# Editing a minibinder against sialate O-acetylesterase

The target is sialate O-acetylesterase from Alistipes sp. AF48-12, possibly a single domain of it.

Target sequence: MHDVYGFKDIVRSSPLLDGVEYRDGAAVLTFRETADGLSSGDGKPLSGFSVAGEDRRFHPATATVNPDGVGVTVRSEAVPSPVAVRYGWANFTREANLVNSAGLPAAPFRTDEWPLPTDDDL

Starting binder: SHMLLMIGQIAHARAIEAGARDIEEYELVDEVLDLMEEIVKRGIKVDEKRLEHLHDRLHHAFMSGNDKRFDRVLEEIKEFLREVLAANAQ

Structure prediction before any mutation:
Amino acid sequence: MHDVYGFKDIVRSSPLLDGVEYRDGAAVLTFRETADGLSSGDGKPLSGFSVAGEDRRFHPATATVNPDGVGVTVRSEAVPSPVAVRYGWANFTREANLVNSAGLPAAPFRTDEWPLPTDDDL
Amino acid sequence: SHMLLMIGQIAHARAIEAGARDIEEYELVDEVLDLMEEIVKRGIKVDEKRLEHLHDRLHHAFMSGNDKRFDRVLEEIKEFLREVLAANAQ
């Protein structure tokens, strides 16, 4: 098995957000392309997540892989009723460590459609 | 290289966001990933500091929602990867 995967096939196999549900003070995320399950790539607690309530103010959030290996539950004590979650966004980019069992990182994402900052006017 | 994979996954995410069913449907993304594939296949070492800088710029463009800015950074990455391959033509 010398030529199993090309770089494009590796990229295609990276985890992608598939859905979100907000309940019980948490954001419950579901992913596809999880291989044999999600984990942190560095052995540390999952990081790189933030959540916001209806005030649209994002706070750092804790995240854990659900027992099914395809979900992640995200919460923050500062946000008792989350309505939005972001991963690998703004100040949380360097901390993003979510991977699947093949070691492939998840792409950054957000679940909200709120206006983004105008710093793109470089 | 970790930075090549990070750039690739952002490019893939953008292609899906733009409605591509596969990487090949977004020509610029497809071209960049083809260059990365050749670099990886040939075992070429790439300057990780330059890759990190390009990654950060691509990521910022992605987060801005500015598709034109994203494509401009991705063109820059394409040109850089072409230079890497040209310098390692043996």

All structures and outcomes here are computed predictions, not measurements.

## 1. Ser64Ala

The Ser64Ala variant should bind about as well as the starting binder, which remains the working design. This helix 3 position trades a glancing contact with target Leu116 for packing against target Asp119. The serine hydroxyl appears dispensable.

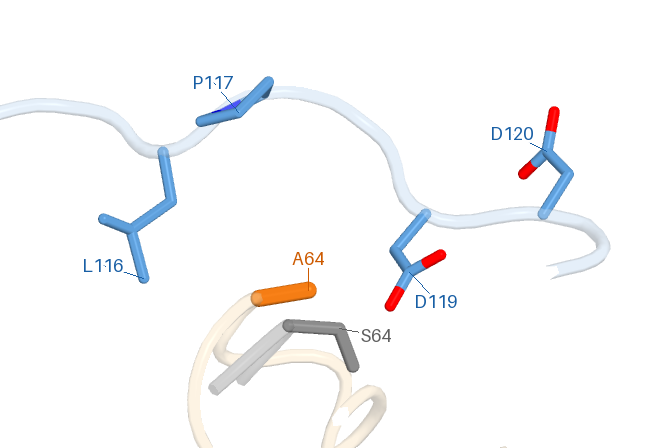
Ser64Ala (old side chain gray, new orange) with target Leu116, Pro117, Asp119 and Asp120 in blue. The close-ups each come from a single predicted structure, whose polar contacts are dashed; the discussion ignores those that don't recur across predictions.

## 2. Leu5Trp

The binder is changed by Leu5Trp, and the predicted result is weaker binding, so leucine stays. From helix 1, leucine only grazes target Phe7, Ile10, Val11, Leu104 and Pro105. Tryptophan packs against all but Phe7. The added contact does not explain the loss, though the bulky ring may fit awkwardly.

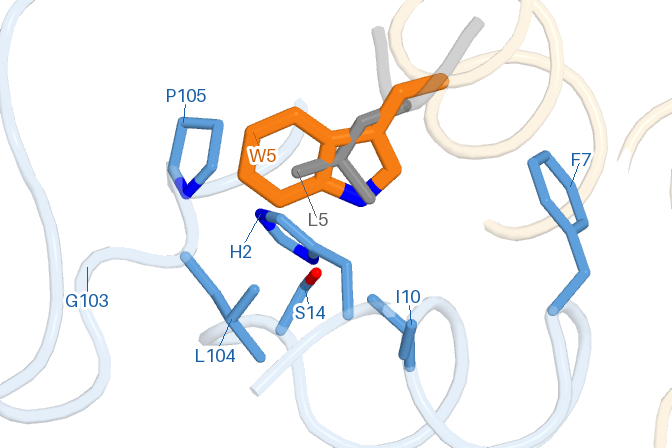
Leu5Trp with target Phe7, Ile10, Leu104 and Pro105.

## 3. Asp30Lys

Asp30Lys makes no appreciable difference to predicted binding and is not kept. Reversing this helix 2 charge removes a salt bridge to target Lys8, while binder Glu37 gains packing on that lysine. The bridge may be expendable because other binder acids also pair with Lys8.

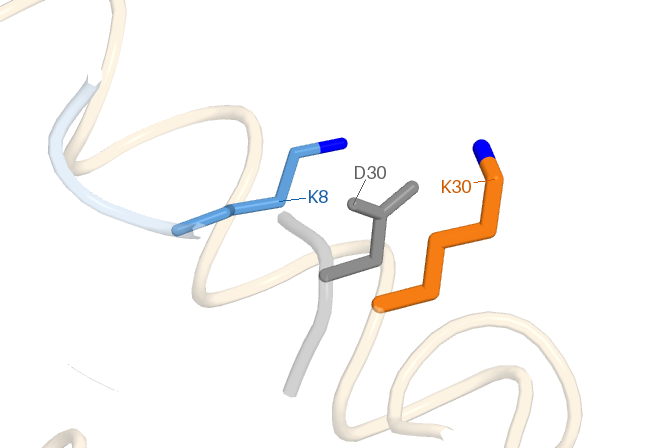
Asp30Lys with target Lys8.

## 4. Leu33Tyr/His59Leu/Phe62Tyr

Leu33Tyr/His59Leu/Phe62Tyr is likely a setback and is dropped. On helix 2, position 33 exchanges packing on target Phe7 for Val11, retaining Lys8. On helix 3, Leu59 packs on target Trp89 and Pro108, but loses histidine's contact with Thr93 and its hydrogen bond to the Gly88 backbone. Binder Tyr62 only brushes target Pro108, where phenylalanine packed on both it and Trp89. Any of these could contribute.

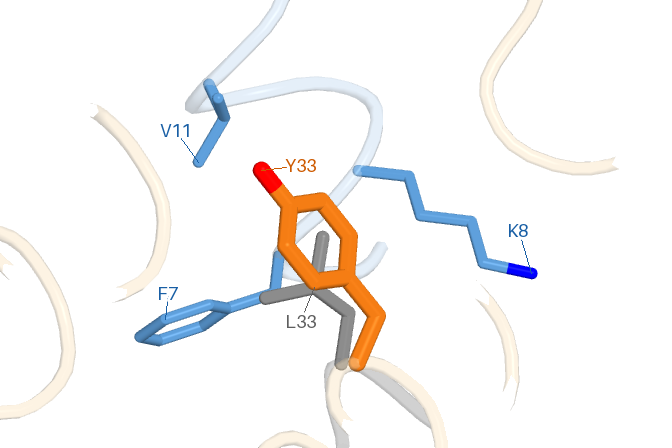
Leu33Tyr with target Phe7, Lys8 and Val11.

## 5. Gly8Glu/Gln9Met/Gly65Leu

The Gly8Glu/Gln9Met/Gly65Leu variant should bind less tightly than the working design and is set aside. Neither new helix 1 side chain holds a steady contact, whereas binder Gln9 rested on target Pro105. The binder's loop residue Leu65 reaches target Arg110, but the pose shifts, costing packing on target Phe7 and salt bridges to Lys8 and Arg12. Replacing glycines may demand room the original pose lacks.

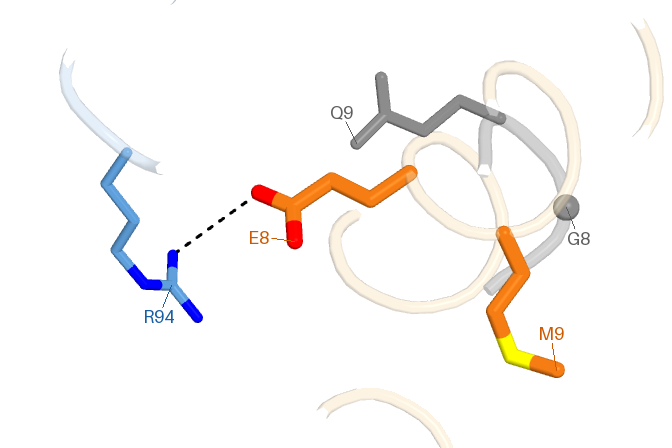
Gln9Met and Gly8Glu with target Arg94, the old binder overlaid on the new pose.

## 6. Asp30Glu/Leu33Gly/Glu37Leu

With Asp30Glu/Leu33Gly/Glu37Leu, predicted binding falls sharply, and the edits are discarded. No reliable pose emerges. All three original helix 2 residues engage target Phe7 or Lys8. Glycine removes a packing side chain and tends to destabilize helices, while leucine cannot reproduce binder Glu37's hydrogen bonds to the target backbone. Both are plausible causes, but neither is isolated.

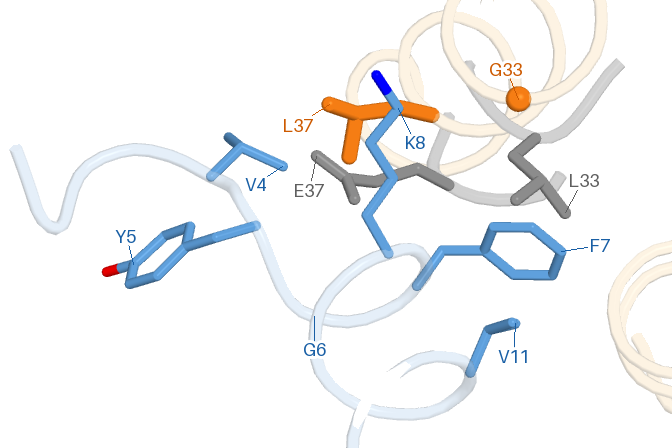
Glu37Leu and Leu33Gly with target Gly6, Phe7, Lys8 and Val11.

## 7. Arg69Lys

Arg69Lys leaves predicted binding about level and is not adopted. On helix 4, lysine forms a salt bridge with target Asp119, which arginine hardly reaches. Helix 3 meanwhile gains packing on target Asp119 and Pro108 but loses some on Trp89, Ala90 and Thr93, so the changes may cancel.

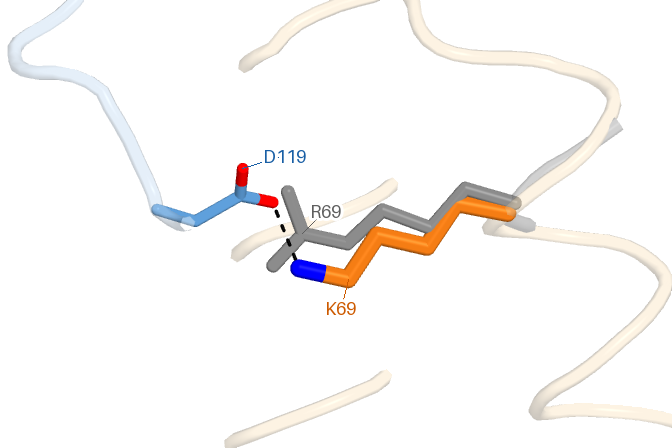
Arg69Lys with target Asp119, the old binder overlaid on the new pose.

## 8. His12Tyr

His12Tyr is likely an improvement, and this variant becomes the working design. Histidine on helix 1 packs only on target Val11, while tyrosine also reaches Arg12 and Leu16. The larger ring probably covers more nonpolar surface, including the arginine's carbon chain, outweighing binder Glu37's lost packing on target Gly6.

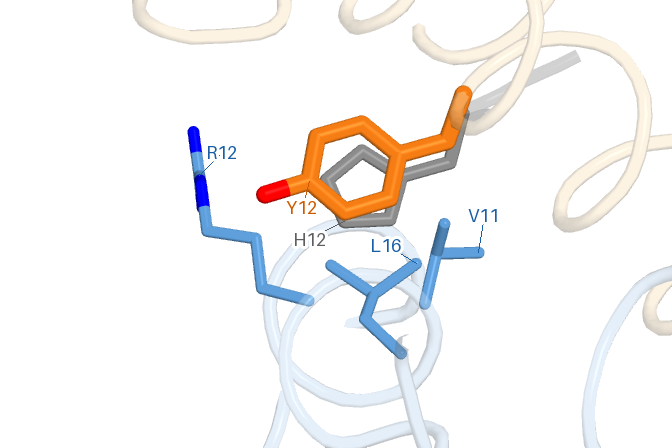
His12Tyr with target Val11, Arg12 and Leu16.

## 9. His60Asp

The His60Asp variant should bind about as well as the working design, so histidine stays. Neither side chain at this helix 3 position touches the target consistently, which probably explains why the added charge is tolerated.

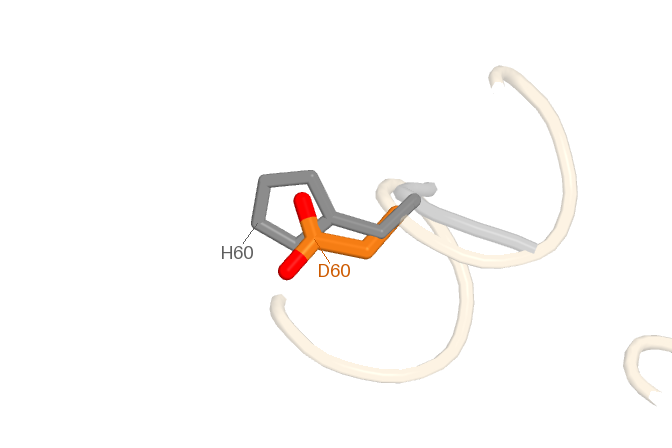
His60Asp, with no target residue near enough to draw.

## 10. Glu25Leu

The binder takes Glu25Leu, and predicted binding weakens, so this variant is dropped. Neither residue at this helix 2 position has a lasting target contact, suggesting an indirect effect. Binder Asp22 loses its salt bridge to target Arg12, and binder Gln9 leaves target Pro105. Packing around target Lys8 and Val11 also rearranges.

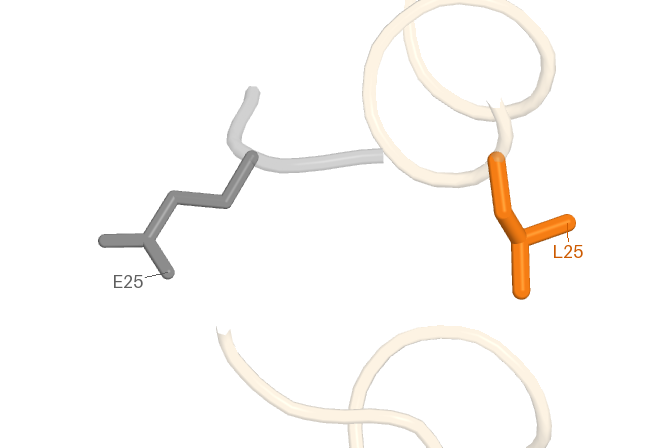
Glu25Leu, with the old binder overlaid on the new pose and no target residue near enough to draw.

## 11. Glu37Gln/Met63Glu/Arg69Lys

Glu37Gln/Met63Glu/Arg69Lys brings no net change in predicted binding and is not retained. Binder Gln37 preserves the hydrogen bonds to the backbone of target Phe7 and Lys8. On helix 3, Glu63 packs on target Trp89 as methionine does, adding hydrogen bonds to Thr93 and the Ala90 backbone. Binder Lys69 loses the salt bridge that arginine now makes with target Asp119. Gains and losses may offset each other.

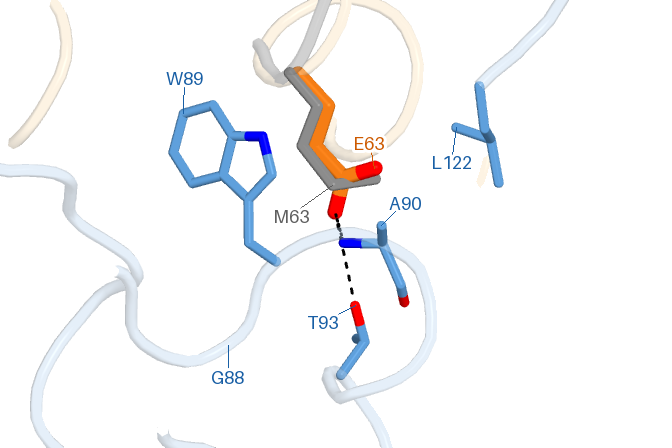
Met63Glu with target Trp89, Ala90 and Thr93.

## 12. Gln9Ile/Ile23Pro/Glu25Leu

Gln9Ile/Ile23Pro/Glu25Leu is likely a step forward, and all three edits enter the working design. Binder Ile9 gives up glutamine's hydrogen bonds to target Ser14 and Pro105, but packs on both and adds Ala107, a largely nonpolar patch suited to isoleucine. Binder Pro23 loses isoleucine's packing on target Lys8 and Arg12, and Leu25 makes no steady contact. Binder Asp22 and Glu24 lose salt bridges to target Arg12, while Asp34 and Glu37 gain packing on target Lys8.

Ile9 is a plausible contributor, but credit belongs to the combination, especially as Glu25Leu alone was unfavorable.

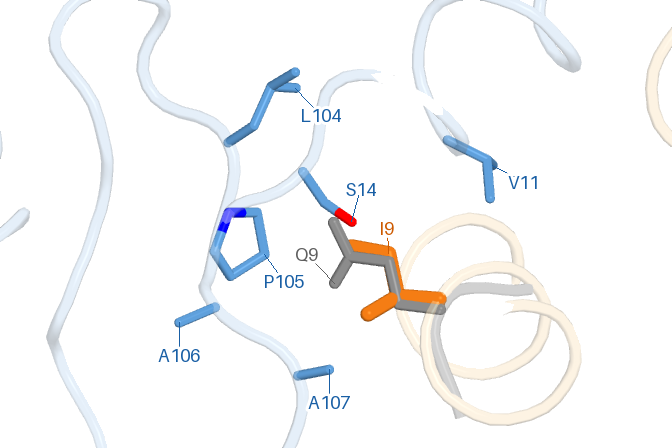
Gln9Ile with target Ser14, Pro105 and Ala107.

## 13. Ile16Val

The Ile16Val variant should bind more tightly and becomes the working design. On helix 1, isoleucine only skims target Arg32, whereas valine packs on target Leu16. Binder Ser64 also gains a backbone hydrogen bond to target Arg110. The shorter side chain may let the binder settle more snugly.

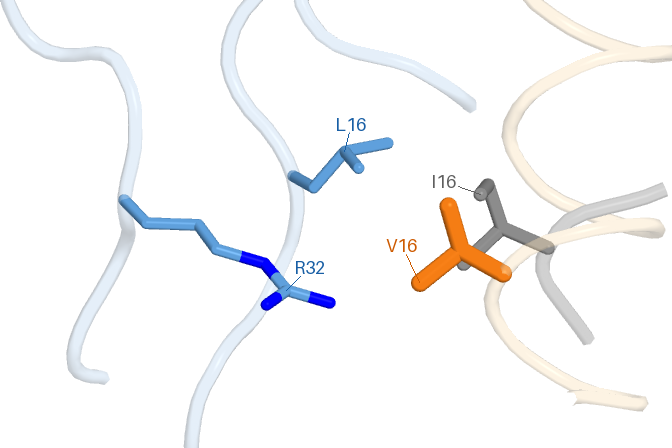
Ile16Val with target Leu16 and Arg32.

## 14. Glu37Ile

The edit is Glu37Ile, and a large drop in predicted binding follows, so glutamate stays. Isoleucine still packs on target Phe7 and Lys8, but cannot hydrogen-bond to their backbone and loses Gly6. Helix 1 contacts with target Leu16 and Pro105 also disappear. Glutamate's polar tip probably helps position the whole binder.

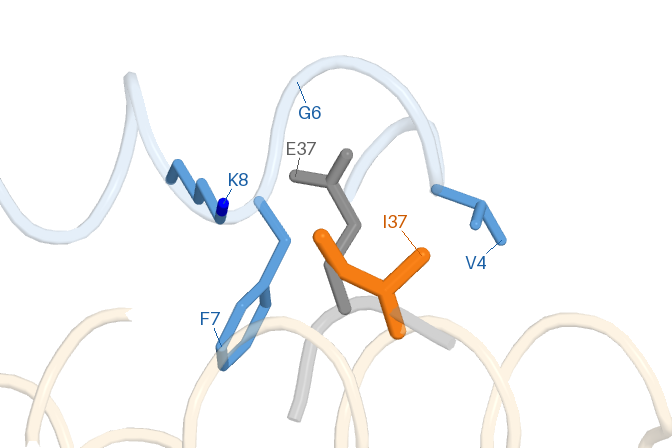
Glu37Ile with target Gly6, Phe7 and Lys8.

## 15. Ile9Met

Ile9Met causes a steep loss in predicted binding and is discarded. Methionine retains packing on target Ser14 and Pro105 but exchanges Ala107 for Ala106. Elsewhere, binder Met6 leaves target Pro105, and binder His59 moves from target Trp89 and Pro108 to Thr93. A compact, branched side chain may seat the helices better than a long, flexible one.

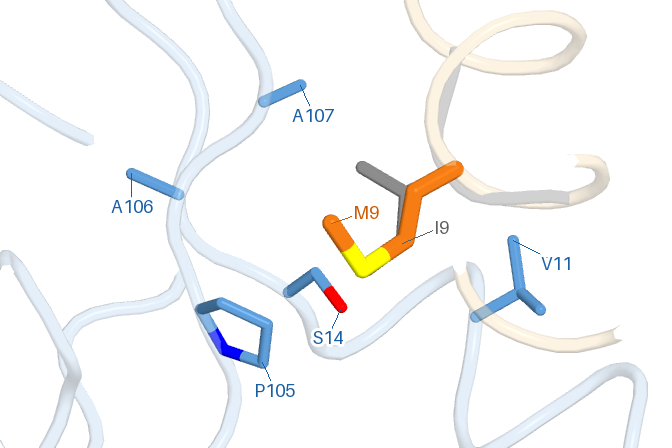
Ile9Met with target Ser14, Pro105, Ala106 and Ala107.

## 16. Leu4Phe/Met36Ile/Gly65Trp

Leu4Phe/Met36Ile/Gly65Trp is likely a step back and is not kept. Binder Phe4 has only slight contact with target Phe7, where leucine packed, while Ile36 maintains methionine's contact there. Unlike glycine, Trp65 packs on target Arg110 and Glu113 and hydrogen-bonds to the Asp112 backbone. However, binder Glu37 loses its hold on target Lys8. The new loop contacts apparently fail to compensate.

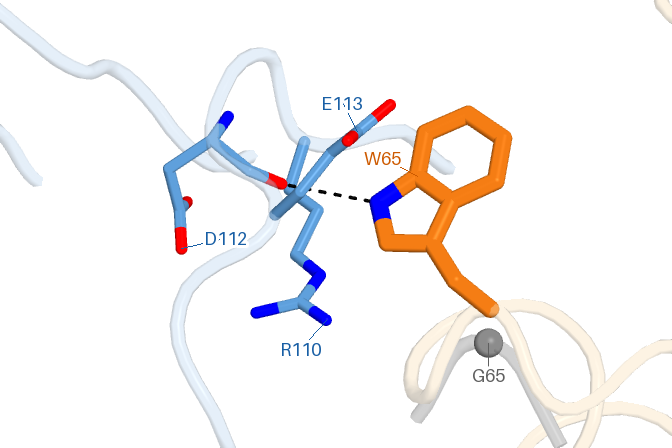
Gly65Trp with target Arg110, Asp112 and Glu113.

## 17. Leu5Thr/Asp34Glu/Glu37Gln

The Leu5Thr/Asp34Glu/Glu37Gln variant should bind far less tightly and is dropped. Binder Glu34 and Gln37 preserve their predecessors' contacts around target Lys8. Thr5, however, loses target Pro105 and only grazes Phe7, both of which leucine now packs against. Binder Tyr12 also leaves target Leu16. The smaller, polar threonine is a reasonable suspect, though it is not tested alone.

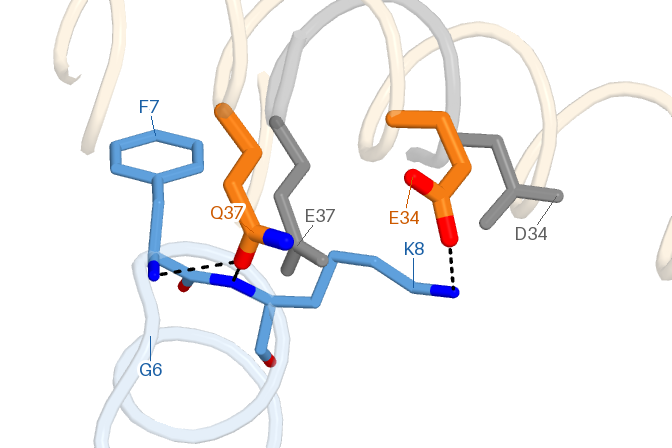
Glu37Gln and Asp34Glu with target Gly6, Phe7 and Lys8.

## The final design

The best design is variant 13, carrying Gln9Ile/His12Tyr/Ile16Val/Ile23Pro/Glu25Leu. It is predicted to bind far better than the starting binder, with a confidently modelled interface.

Final binder: SHMLLMIGIIAYARAVEAGARDPELYELVDEVLDLMEEIVKRGIKVDEKRLEHLHDRLHHAFMSGNDKRFDRVLEEIKEFLREVLAANAQ

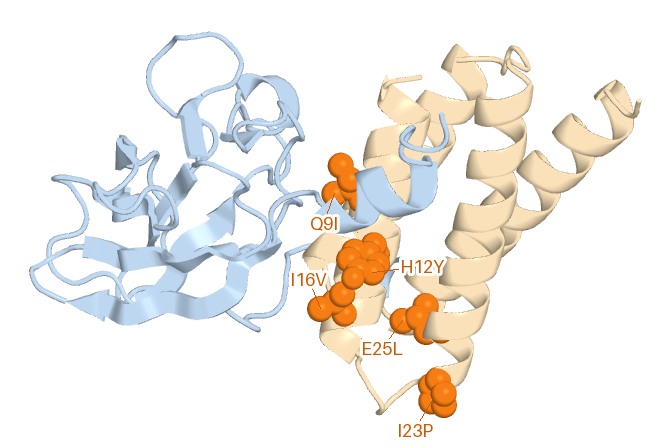
The final complex, with the target pale blue, the binder pale orange and side chains differing from the start as orange spheres.

## What this target wants

On binder helix 1, the predictions favor well-fitted nonpolar packing: Leu5 against target Phe7 and Pro105, branched Ile9 against Ser14, Pro105 and Ala107, aromatic Tyr12 across Val11, Arg12 and Leu16, and small Val16 against Leu16.

On helix 2, they favor a hydrogen-bonding side chain at position 37, facing the backbone of target Phe7 and Lys8. Glutamate serves, and glutamine keeps those bonds but appears only in combinations. Binder Leu4, Met36 and Val40 surround target Phe7, while Leu33 and Asp34 meet target Lys8.

Binder His59, Phe62 and Met63 cover the patch around target Trp89 and Pro108, with histidine also bonding to the Gly88 backbone. Their individual importance is untested.

The predictions argue against tryptophan at binder position 5, methionine at 9 and a nonpolar residue at 37. Bulky replacements for binder Gly65 occur only in unfavorable combinations. Extra contacts or salt bridges do not reliably help, so the predictions favor judging each edit by the fit of the whole interface.